# Nanobody design against a TF-B3 domain-containing protein

The target was a TF-B3 domain-containing protein from Salicaceae: MEVLMEKKLSQTDIEYRLAFPTSSLRAFPMPEGETAVYFEATDTLENEWNFRLSIRGENDRYTKPVITGDWLQFVRDKGLKVGDKIFLTREEGVNGVRYSIRAERKIFKVWANVQ

The starting nanobody, numbered sequentially rather than by an antibody scheme: EVQLVESGGGLVKPGGSLRLSCAASGFTFSDYSMAWFRQAPGKEREFVSAIESGDLTLYVDSVKGRFTISRDNAKNSLYLQMNSLRAEDTAVYYCAALSSSKNSDQDVDYWGQGTLVTVSS

Backbone model:
């Protein structure tokens, strides 16, 4: 199991799109020449979410990678807020690559899984 | 006077189910995040599950998929449905309340007295 992202959510992440760390692009397969890819991630209740990972860059301009697609629906469905942690993981199994997404919230002095 | 009174504990075989209840009084229940903690013999009290005033639910890894927390604000009651029970779930289970206006790093405002759950063949 490989952790592709573990981060606390910002206001921009909650409102618009999930910023994806550039250092994690190496672990996330993206076809040569493509600037976006869709992937499905499974949550802890076995629901599937269709995310879009995109990067955009022009000669002298840079944009950092972002996740969109079902991201804001996931935020709304889970009731996520600023300061929650998000985990995106990748696992290679006998049936190919699987992505998993989950969230944690600090409550009662502990990080607990949001379900 | 604030009270949290747990009930529903008992002896059950592995794989069995129990439903815990916590009756609350003396505060505005809907303004509180509610939680279950448990304490096994010789161990420290540990978090099990919480439900916020907006009904968002949270679980520790060892119980997710097996336990379901719920609340009924009209009855001032908190519940824990425990399925697929294992020996390691044996503990005294405590109801806890924390005002939703407080941050996650604050101490619990109110504790119940606990109800014993024993999972044994």
């Amino acid at each position: 199991m490989e952790v592709l992202m573990e981060k606390k959510l910002s206001q921009t992440d909650i409102e618009y799109r999930l910023a994806f760390p550039t250092s994690s692009l190496r672990a996330f397969p993206m076809p040569e020449g493509e600037t976006a890819v869709y992937f499905e991630a499974t949550d802890t209740l076995e629901n599937e979410w269709n995310f879009r990972l995109s990067i955009r860059g022009e000669n002298d301009r840079y944009t950092k990678p972002v996740i969109t697609g079902d991201w804001l629906q996931f935020v709304r469905d889970k009731g996520l807020k600023v300061g929650d942690k998000i985990f995106l993981t990748r696992e290679e199994g006998v049936n190919g690559v699987r992505y998993s997404i989950r969230a944690e919230r600090k409550i009662f002095k502990v990080w607990a899984n949001v379900q | 006077e604030v009270q949290l009174v747990e009930s529903g504990g008992g002896l059950v075989k592995p794989g069995g189910s129990l439903r815990l209840s916590c009756a609350a009084s003396g505060f505005t229940f809907s303004d509180y995040s509610m939680a279950w903690f448990r304490q096994a013999p010789g161990k420290e009290r540990e978090f099990v599950s919480a439900i916020e005033s907006g009904d968002l639910t949270l679980y520790v890894d060892s119980v997710k998929g097996r336990f379901t927390i719920s609340r009924d604000n009209a009855k001032n009651s908190l519940y824990l449905q425990m399925n697929s029970l294992r020996a390691e779930d044996t503990a005294v289970y405590y109801c806890a309340a924390l005002s939703s206006s407080k941050n996650s790093d604050q101490d619990v405002d109110y504790w119940g007295q606990g109800t014993l759950v024993t999972v044994s063949s």

All structures and binding outcomes here were computational predictions, and none was measured in the lab.

## CDR3 and CDR2

The first candidate, Val108→Phe in CDR3, had weaker predicted binding than the start. The nanobody's Val108 had rested against the target's loop residue Phe108 (the shared number is a coincidence). The variant could not be placed reliably, so crowding by the larger ring was only a plausible explanation. The start remained the working design.

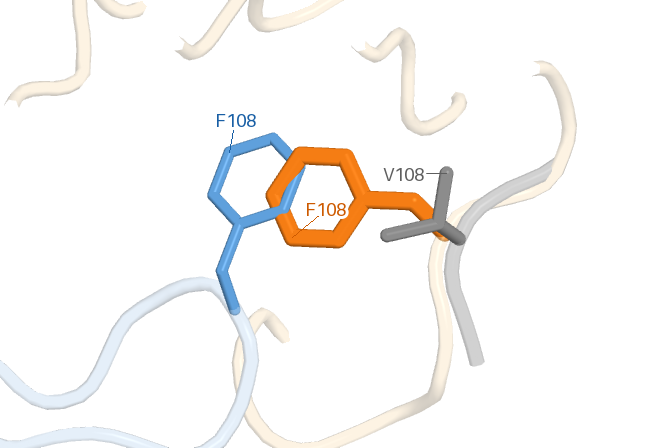
Val108→Phe is overlaid on the earlier pose beside target Phe108, with the old side chain gray, the new one orange and the target blue. In every panel, a dashed line is a polar contact in that particular model; only those that persist from model to model count as bonds in the text.

Leu58→Asp + Leu98→Ile made predicted binding much weaker. In CDR2, Leu58 had lain across target Arg105, Ile107, Ala112, Asn113 and Val114, while Leu98 in CDR3 met target Phe108. No dependable pose emerged. Burying a carboxylate on that partly nonpolar surface was probably costly, although either change could have contributed.

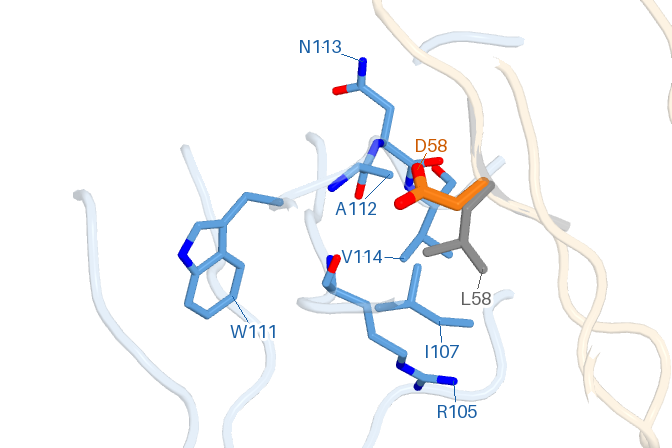
Leu58→Asp is laid onto the earlier pose near target Arg105, Ile107 and Val114.

With Leu58→Asp + Ser104→Asp, predicted binding was again far weaker. Ser104 in CDR3 had hydrogen-bonded to the backbone of target Lys106 and Lys109, and the new contacts could not be modelled with confidence. The shared Asp58 was the natural suspect in both pairs, since aspartate is a poor substitute for leucine's hydrophobic surface.

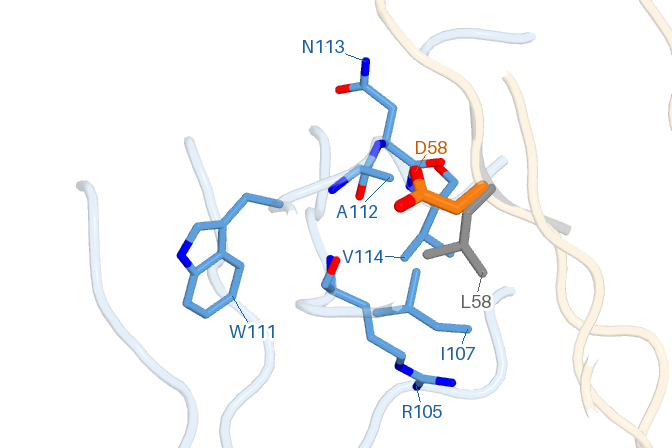
Leu58→Asp is superimposed on the earlier pose with target Arg105, Ile107 and Trp111 through Val114.

Leu56→Gln + Ser104→Asp gave stronger predicted binding, and both changes entered the working design. Leu56 in CDR2 had contacted target Arg105 and Val114, whereas glutamine only grazed Lys78 and Gly79. Asp104 kept no consistent target contact, and Leu58 lost its contact with target Ala112. These losses did not explain the gain, and neither change could be credited alone. Still, tolerance of Asp104 here added to the case against Asp58.

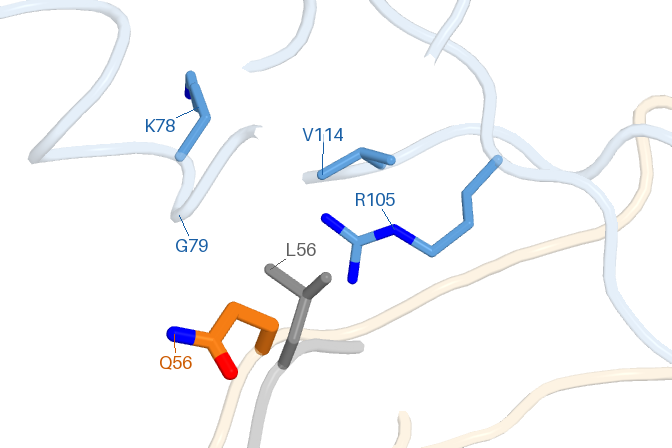
Leu56→Gln is shown with target Lys78, Gly79, Arg105 and Val114.

## CDR2 along the target's strands

Predicted binding became much weaker with Ala50→Asp + Tyr59→Asn, both in CDR2. Ala50 had lightly touched target Ile107. Tyr59 had hydrogen-bonded through its backbone to target Asn113 and leaned on Gln115. With no trustworthy pose, a charge beside the nonpolar Ile107 and a small polar residue at 59 both remained possible causes.

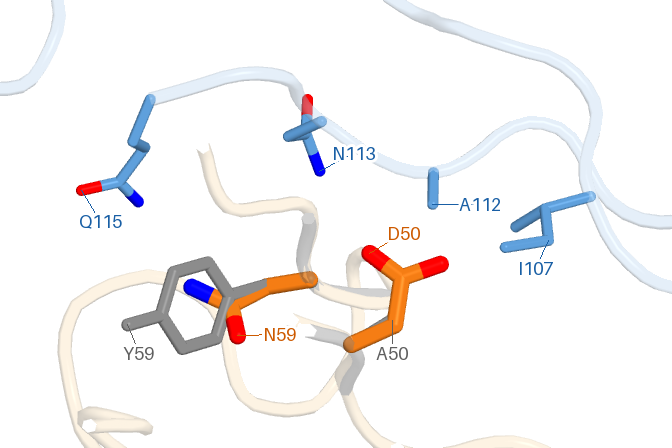
Ala50→Asp + Tyr59→Asn is overlaid on the earlier pose near target Ile107, Asn113 and Gln115.

The CDR2 charge reversal Glu52→Arg also left predicted binding far weaker. Glu52 had formed a salt bridge with target Arg105. The variant's placement was uncertain, but arginine would probably have faced repulsion from that residue and the nearby target Lys81.

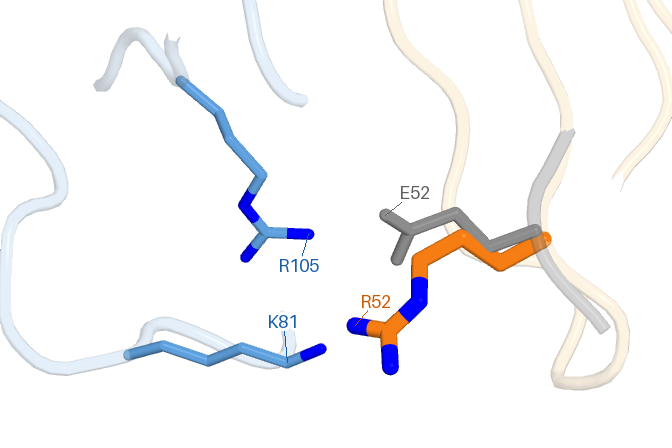
Glu52→Arg is laid onto the earlier pose beside target Lys81 and Arg105.

Tyr59→Val strengthened predicted binding and was carried forward. Valine kept the backbone hydrogen bonds to target Asn113 and the contact with Gln115, so the contacts alone offered no explanation. One possibility was that valine, whose β-branched side chain favors an extended backbone, helped hold this segment in shape for pairing with the target's strand.

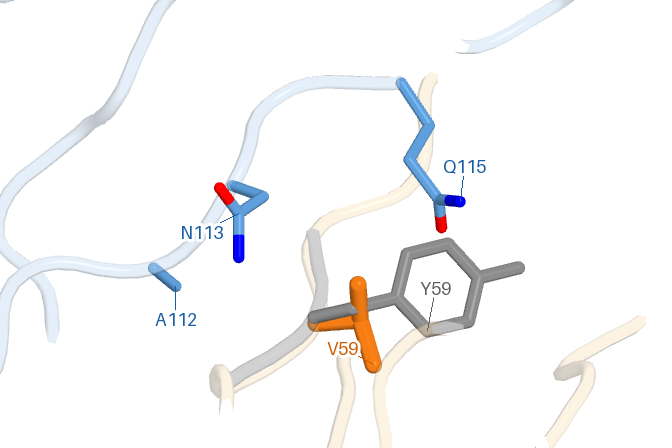
Tyr59→Val is shown alongside target Ala112, Asn113 and Gln115.

Leu58→Phe + Gln106→Ser left predicted binding about the same and was not kept. Phe58 covered target Arg105, Ile107 and Val114 just as leucine had, suggesting that another hydrophobic residue could serve there. In CDR3, position 106 traded a faint contact with target Phe108 for one with Lys109. Elsewhere, the nanobody's Ser33 and Ala35 gained contact with target Phe108, while Glu52 lost a salt bridge to target Lys81.

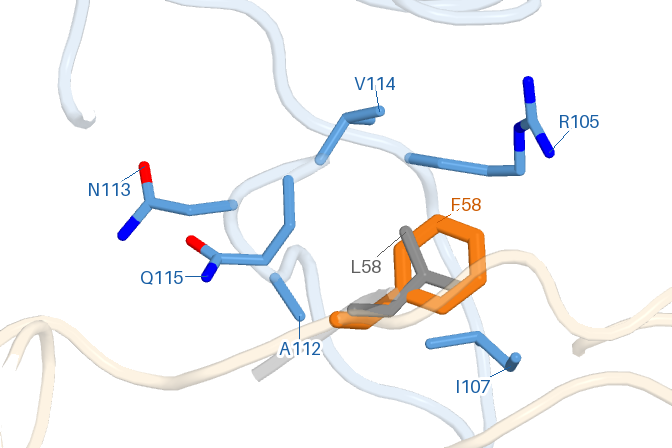
Leu58→Phe appears with target Arg105, Ile107 and Ala112 through Gln115.

For Thr57→Asn in CDR2, predicted binding was much weaker. Thr57 had made a backbone-to-backbone hydrogen bond with target Gln115, but asparagine had no lasting contact, and the nearby Val59 lost part of its hydrogen bonding to target Asn113. A side chain can matter even when the backbone makes the bond: threonine's β-branching may have supported the extended conformation that this pairing needed.

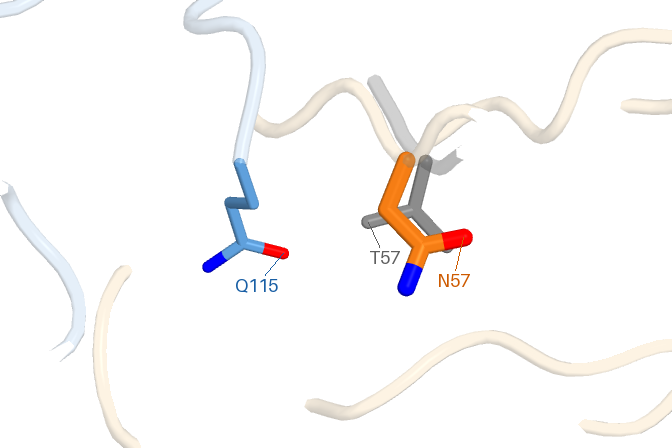
Thr57→Asn is shown next to target Gln115.

## The target's Phe108 loop and the backbone pairing

Gln106→Trp + Asp107→Leu, both in CDR3, produced no appreciable shift in predicted binding, so the working design stayed as it was. Glutamine had only brushed target Phe108, whereas tryptophan lay against both Ile107 and Phe108. The nanobody's residue 107 stayed in marginal contact with target Phe108. More hydrophobic contact at this edge thus brought no evident net benefit.

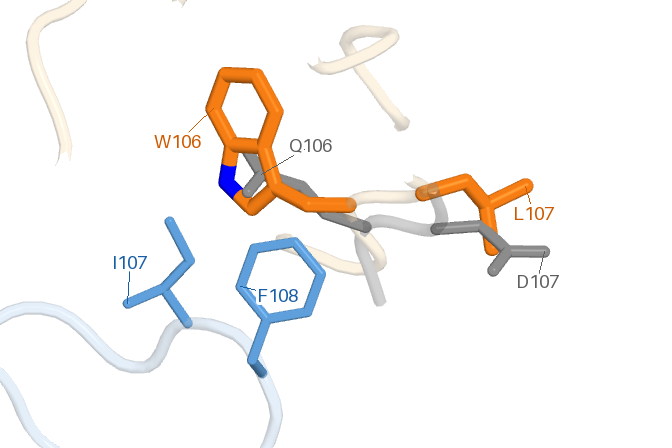
Gln106→Trp + Asp107→Leu is shown with target Ile107 and Phe108.

Val59→Thr made predicted binding far weaker. Threonine retained the backbone bonds to target Asn113 and the contact with Gln115, although the framework's Lys64 shifted from target Asn113 to Thr44. That hardly accounted for so large a drop. Because threonine has nearly valine's shape, with a hydroxyl replacing a methyl, the result suggested that position 59 needed nonpolar character as well as a suitable shape.

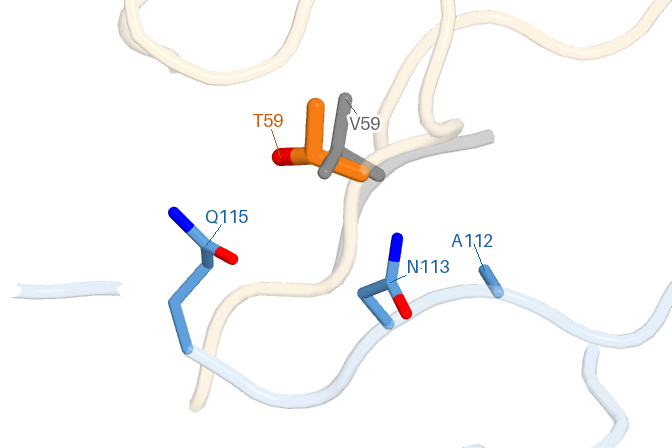
Val59→Thr appears beside target Ala112, Asn113 and Gln115.

Predicted binding was essentially unchanged by Glu52→Asp + Gln106→Phe, which was not adopted. The shorter Asp52 lost glutamate's salt bridges to target Lys81 and Arg105, while Phe106 went beyond glutamine's light touch to settle against target Ile107 and Phe108. A loss and a gain may have cancelled. Alternatively, the salt bridges contributed little, and the earlier Arg52 had suffered mainly from its positive charge.

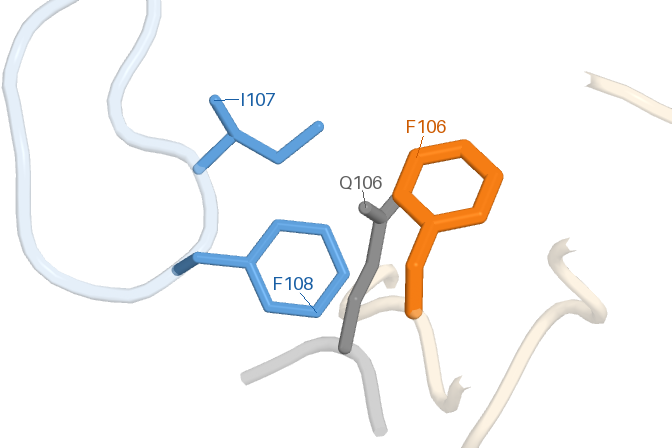
Gln106→Phe is shown near target Ile107 and Phe108.

The Val59→Leu candidate had weaker predicted binding. Leucine kept the backbone-to-backbone bond with target Asn113 and the contact with Gln115, but its backbone lost the additional hydrogen bond to Asn113. Leucine is nonpolar but branches farther from the backbone. Together with the tyrosine and threonine results, this suggested that valine worked by being compact, β-branched and nonpolar at once.

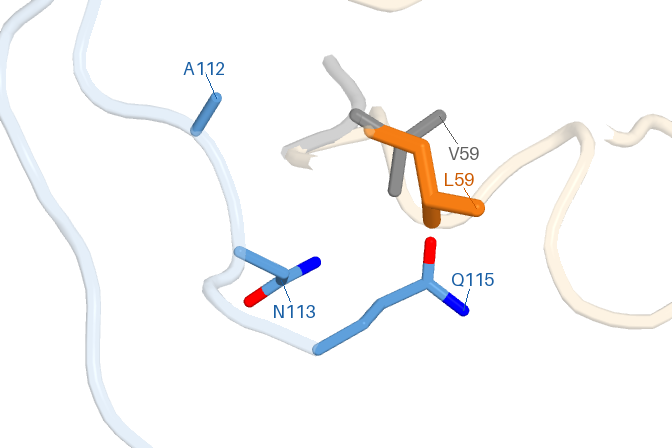
Val59→Leu is drawn with target Ala112, Asn113 and Gln115.

## CDR2 beside the target's helix

Gln56→Ile led to stronger predicted binding and joined the working design. Glutamine had by then been resting on target Gly79, whereas isoleucine sat against Lys78 at the end of the helix. The nanobody's Lys64 also gained a hydrogen bond to target Asn113. Lysine has a long hydrocarbon stem below its charge, which may have offered isoleucine a suitable surface.

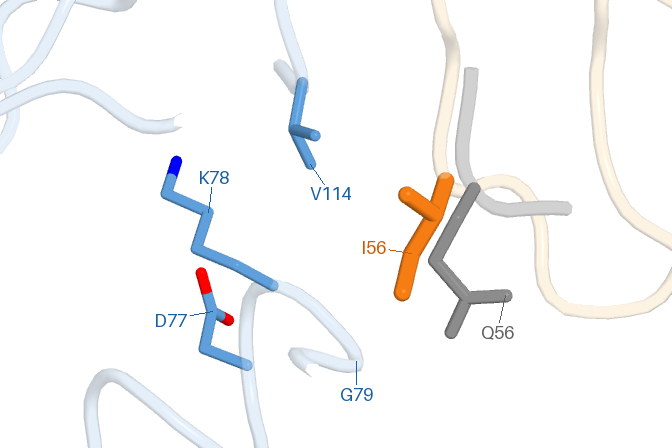
Gln56→Ile is shown with target Asp77, Lys78, Gly79 and Val114.

Ile56→Asp weakened predicted binding, so isoleucine stayed. The close contact with target Lys78 gave way to glancing contacts with Asp77, Lys78 and Gly79. An acid near a lysine can look attractive, but no salt bridge appeared. Lost packing, and perhaps repulsion from target Asp77, were the likely costs.

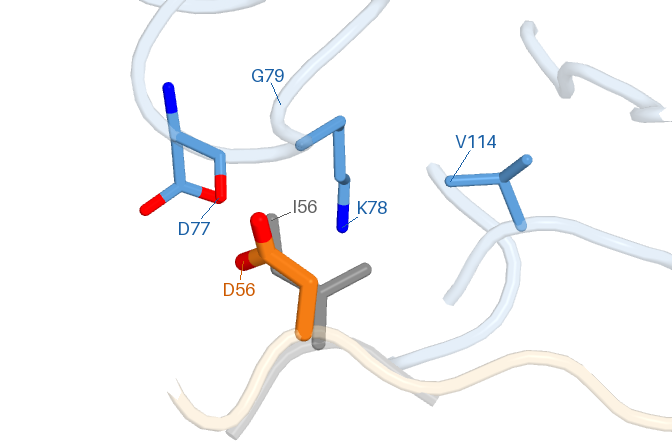
Ile56→Asp appears near target Asp77, Lys78, Gly79 and Val114.

## The surface around target Arg105 and Ile107

With Glu52→Tyr + Leu58→Thr, predicted binding was weaker. Tyrosine gave up the salt bridge to target Arg105 and only skimmed that residue and Ile107. Thr58 touched target Asn113 and Val114 but no longer reached Arg105 or Ile107, and the nanobody's Gln106 lost its packing against target Phe108. Both changes thinned contact with the same patch, so their effects could not be separated.

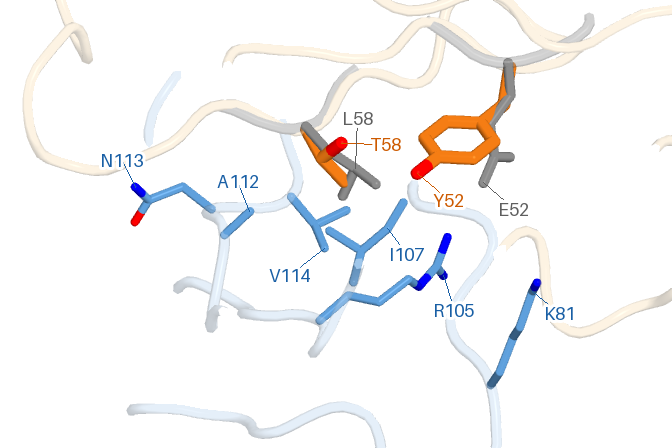
Glu52→Tyr + Leu58→Thr is shown with target Lys81, Arg105, Ile107, Asn113 and Val114.

Leu58→Trp + Gln106→Tyr resulted in much weaker predicted binding. Trp58 kept contact with target Arg105 and Val114 but lost Ile107. Tyr106 still lay against target Ile107 and Phe108, but lacked the hydrogen bond that glutamine made to that phenylalanine's backbone in the working design. Earlier pairs had tolerated aromatics at 106, making an oversized Trp58 the likelier cause, though it was never tested alone.

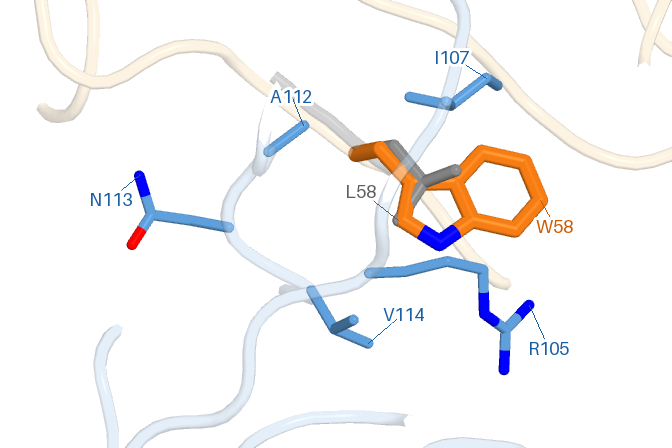
Leu58→Trp is drawn beside target Arg105, Ile107 and Ala112 through Val114.

## The whole interface

The best design carried Leu56→Ile + Tyr59→Val + Ser104→Asp relative to the start. Its predicted binding was much stronger than the start's, and its interface was modelled with confidence.

Its sequence: EVQLVESGGGLVKPGGSLRLSCAASGFTFSDYSMAWFRQAPGKEREFVSAIESGDITLVVDSVKGRFTISRDNAKNSLYLQMNSLRAEDTAVYYCAALSSSKNDDQDVDYWGQGTLVTVSS

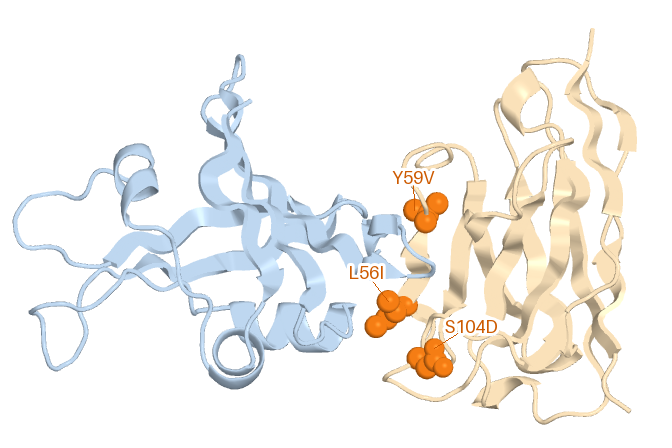
The final complex shows the target in pale blue and the nanobody in pale orange, with side chains that differ from the start as orange spheres.

The predictions favored a binder that paired its CDR2 backbone with target Asn113 and Gln115 and surrounded target Phe108 with nonpolar side chains. The nanobody's Phe37, Phe47, Leu98 and Val108 supplied those side chains, while its Asp61 and Lys64 added hydrogen bonds to target Asn113.

In CDR2, the preferred residues were a hydrophobic isoleucine at 56 against target Lys78, threonine at 57, and a compact, nonpolar valine at 59. Position 58 suited leucine, or apparently phenylalanine, spanning target Arg105, Ile107 and Val114. An acidic residue at 52 fitted its positively charged surroundings. In CDR3, position 106 accepted several side chains in paired changes without a gain, and Asp104 was retained with no benefit of its own established.

The predictions argued against arginine at binder position 52, aspartate at 56, asparagine at 57, threonine or leucine at 59, and phenylalanine at 108. On the less direct evidence of paired changes, they also disfavored a charged, small polar or very bulky side chain at 58.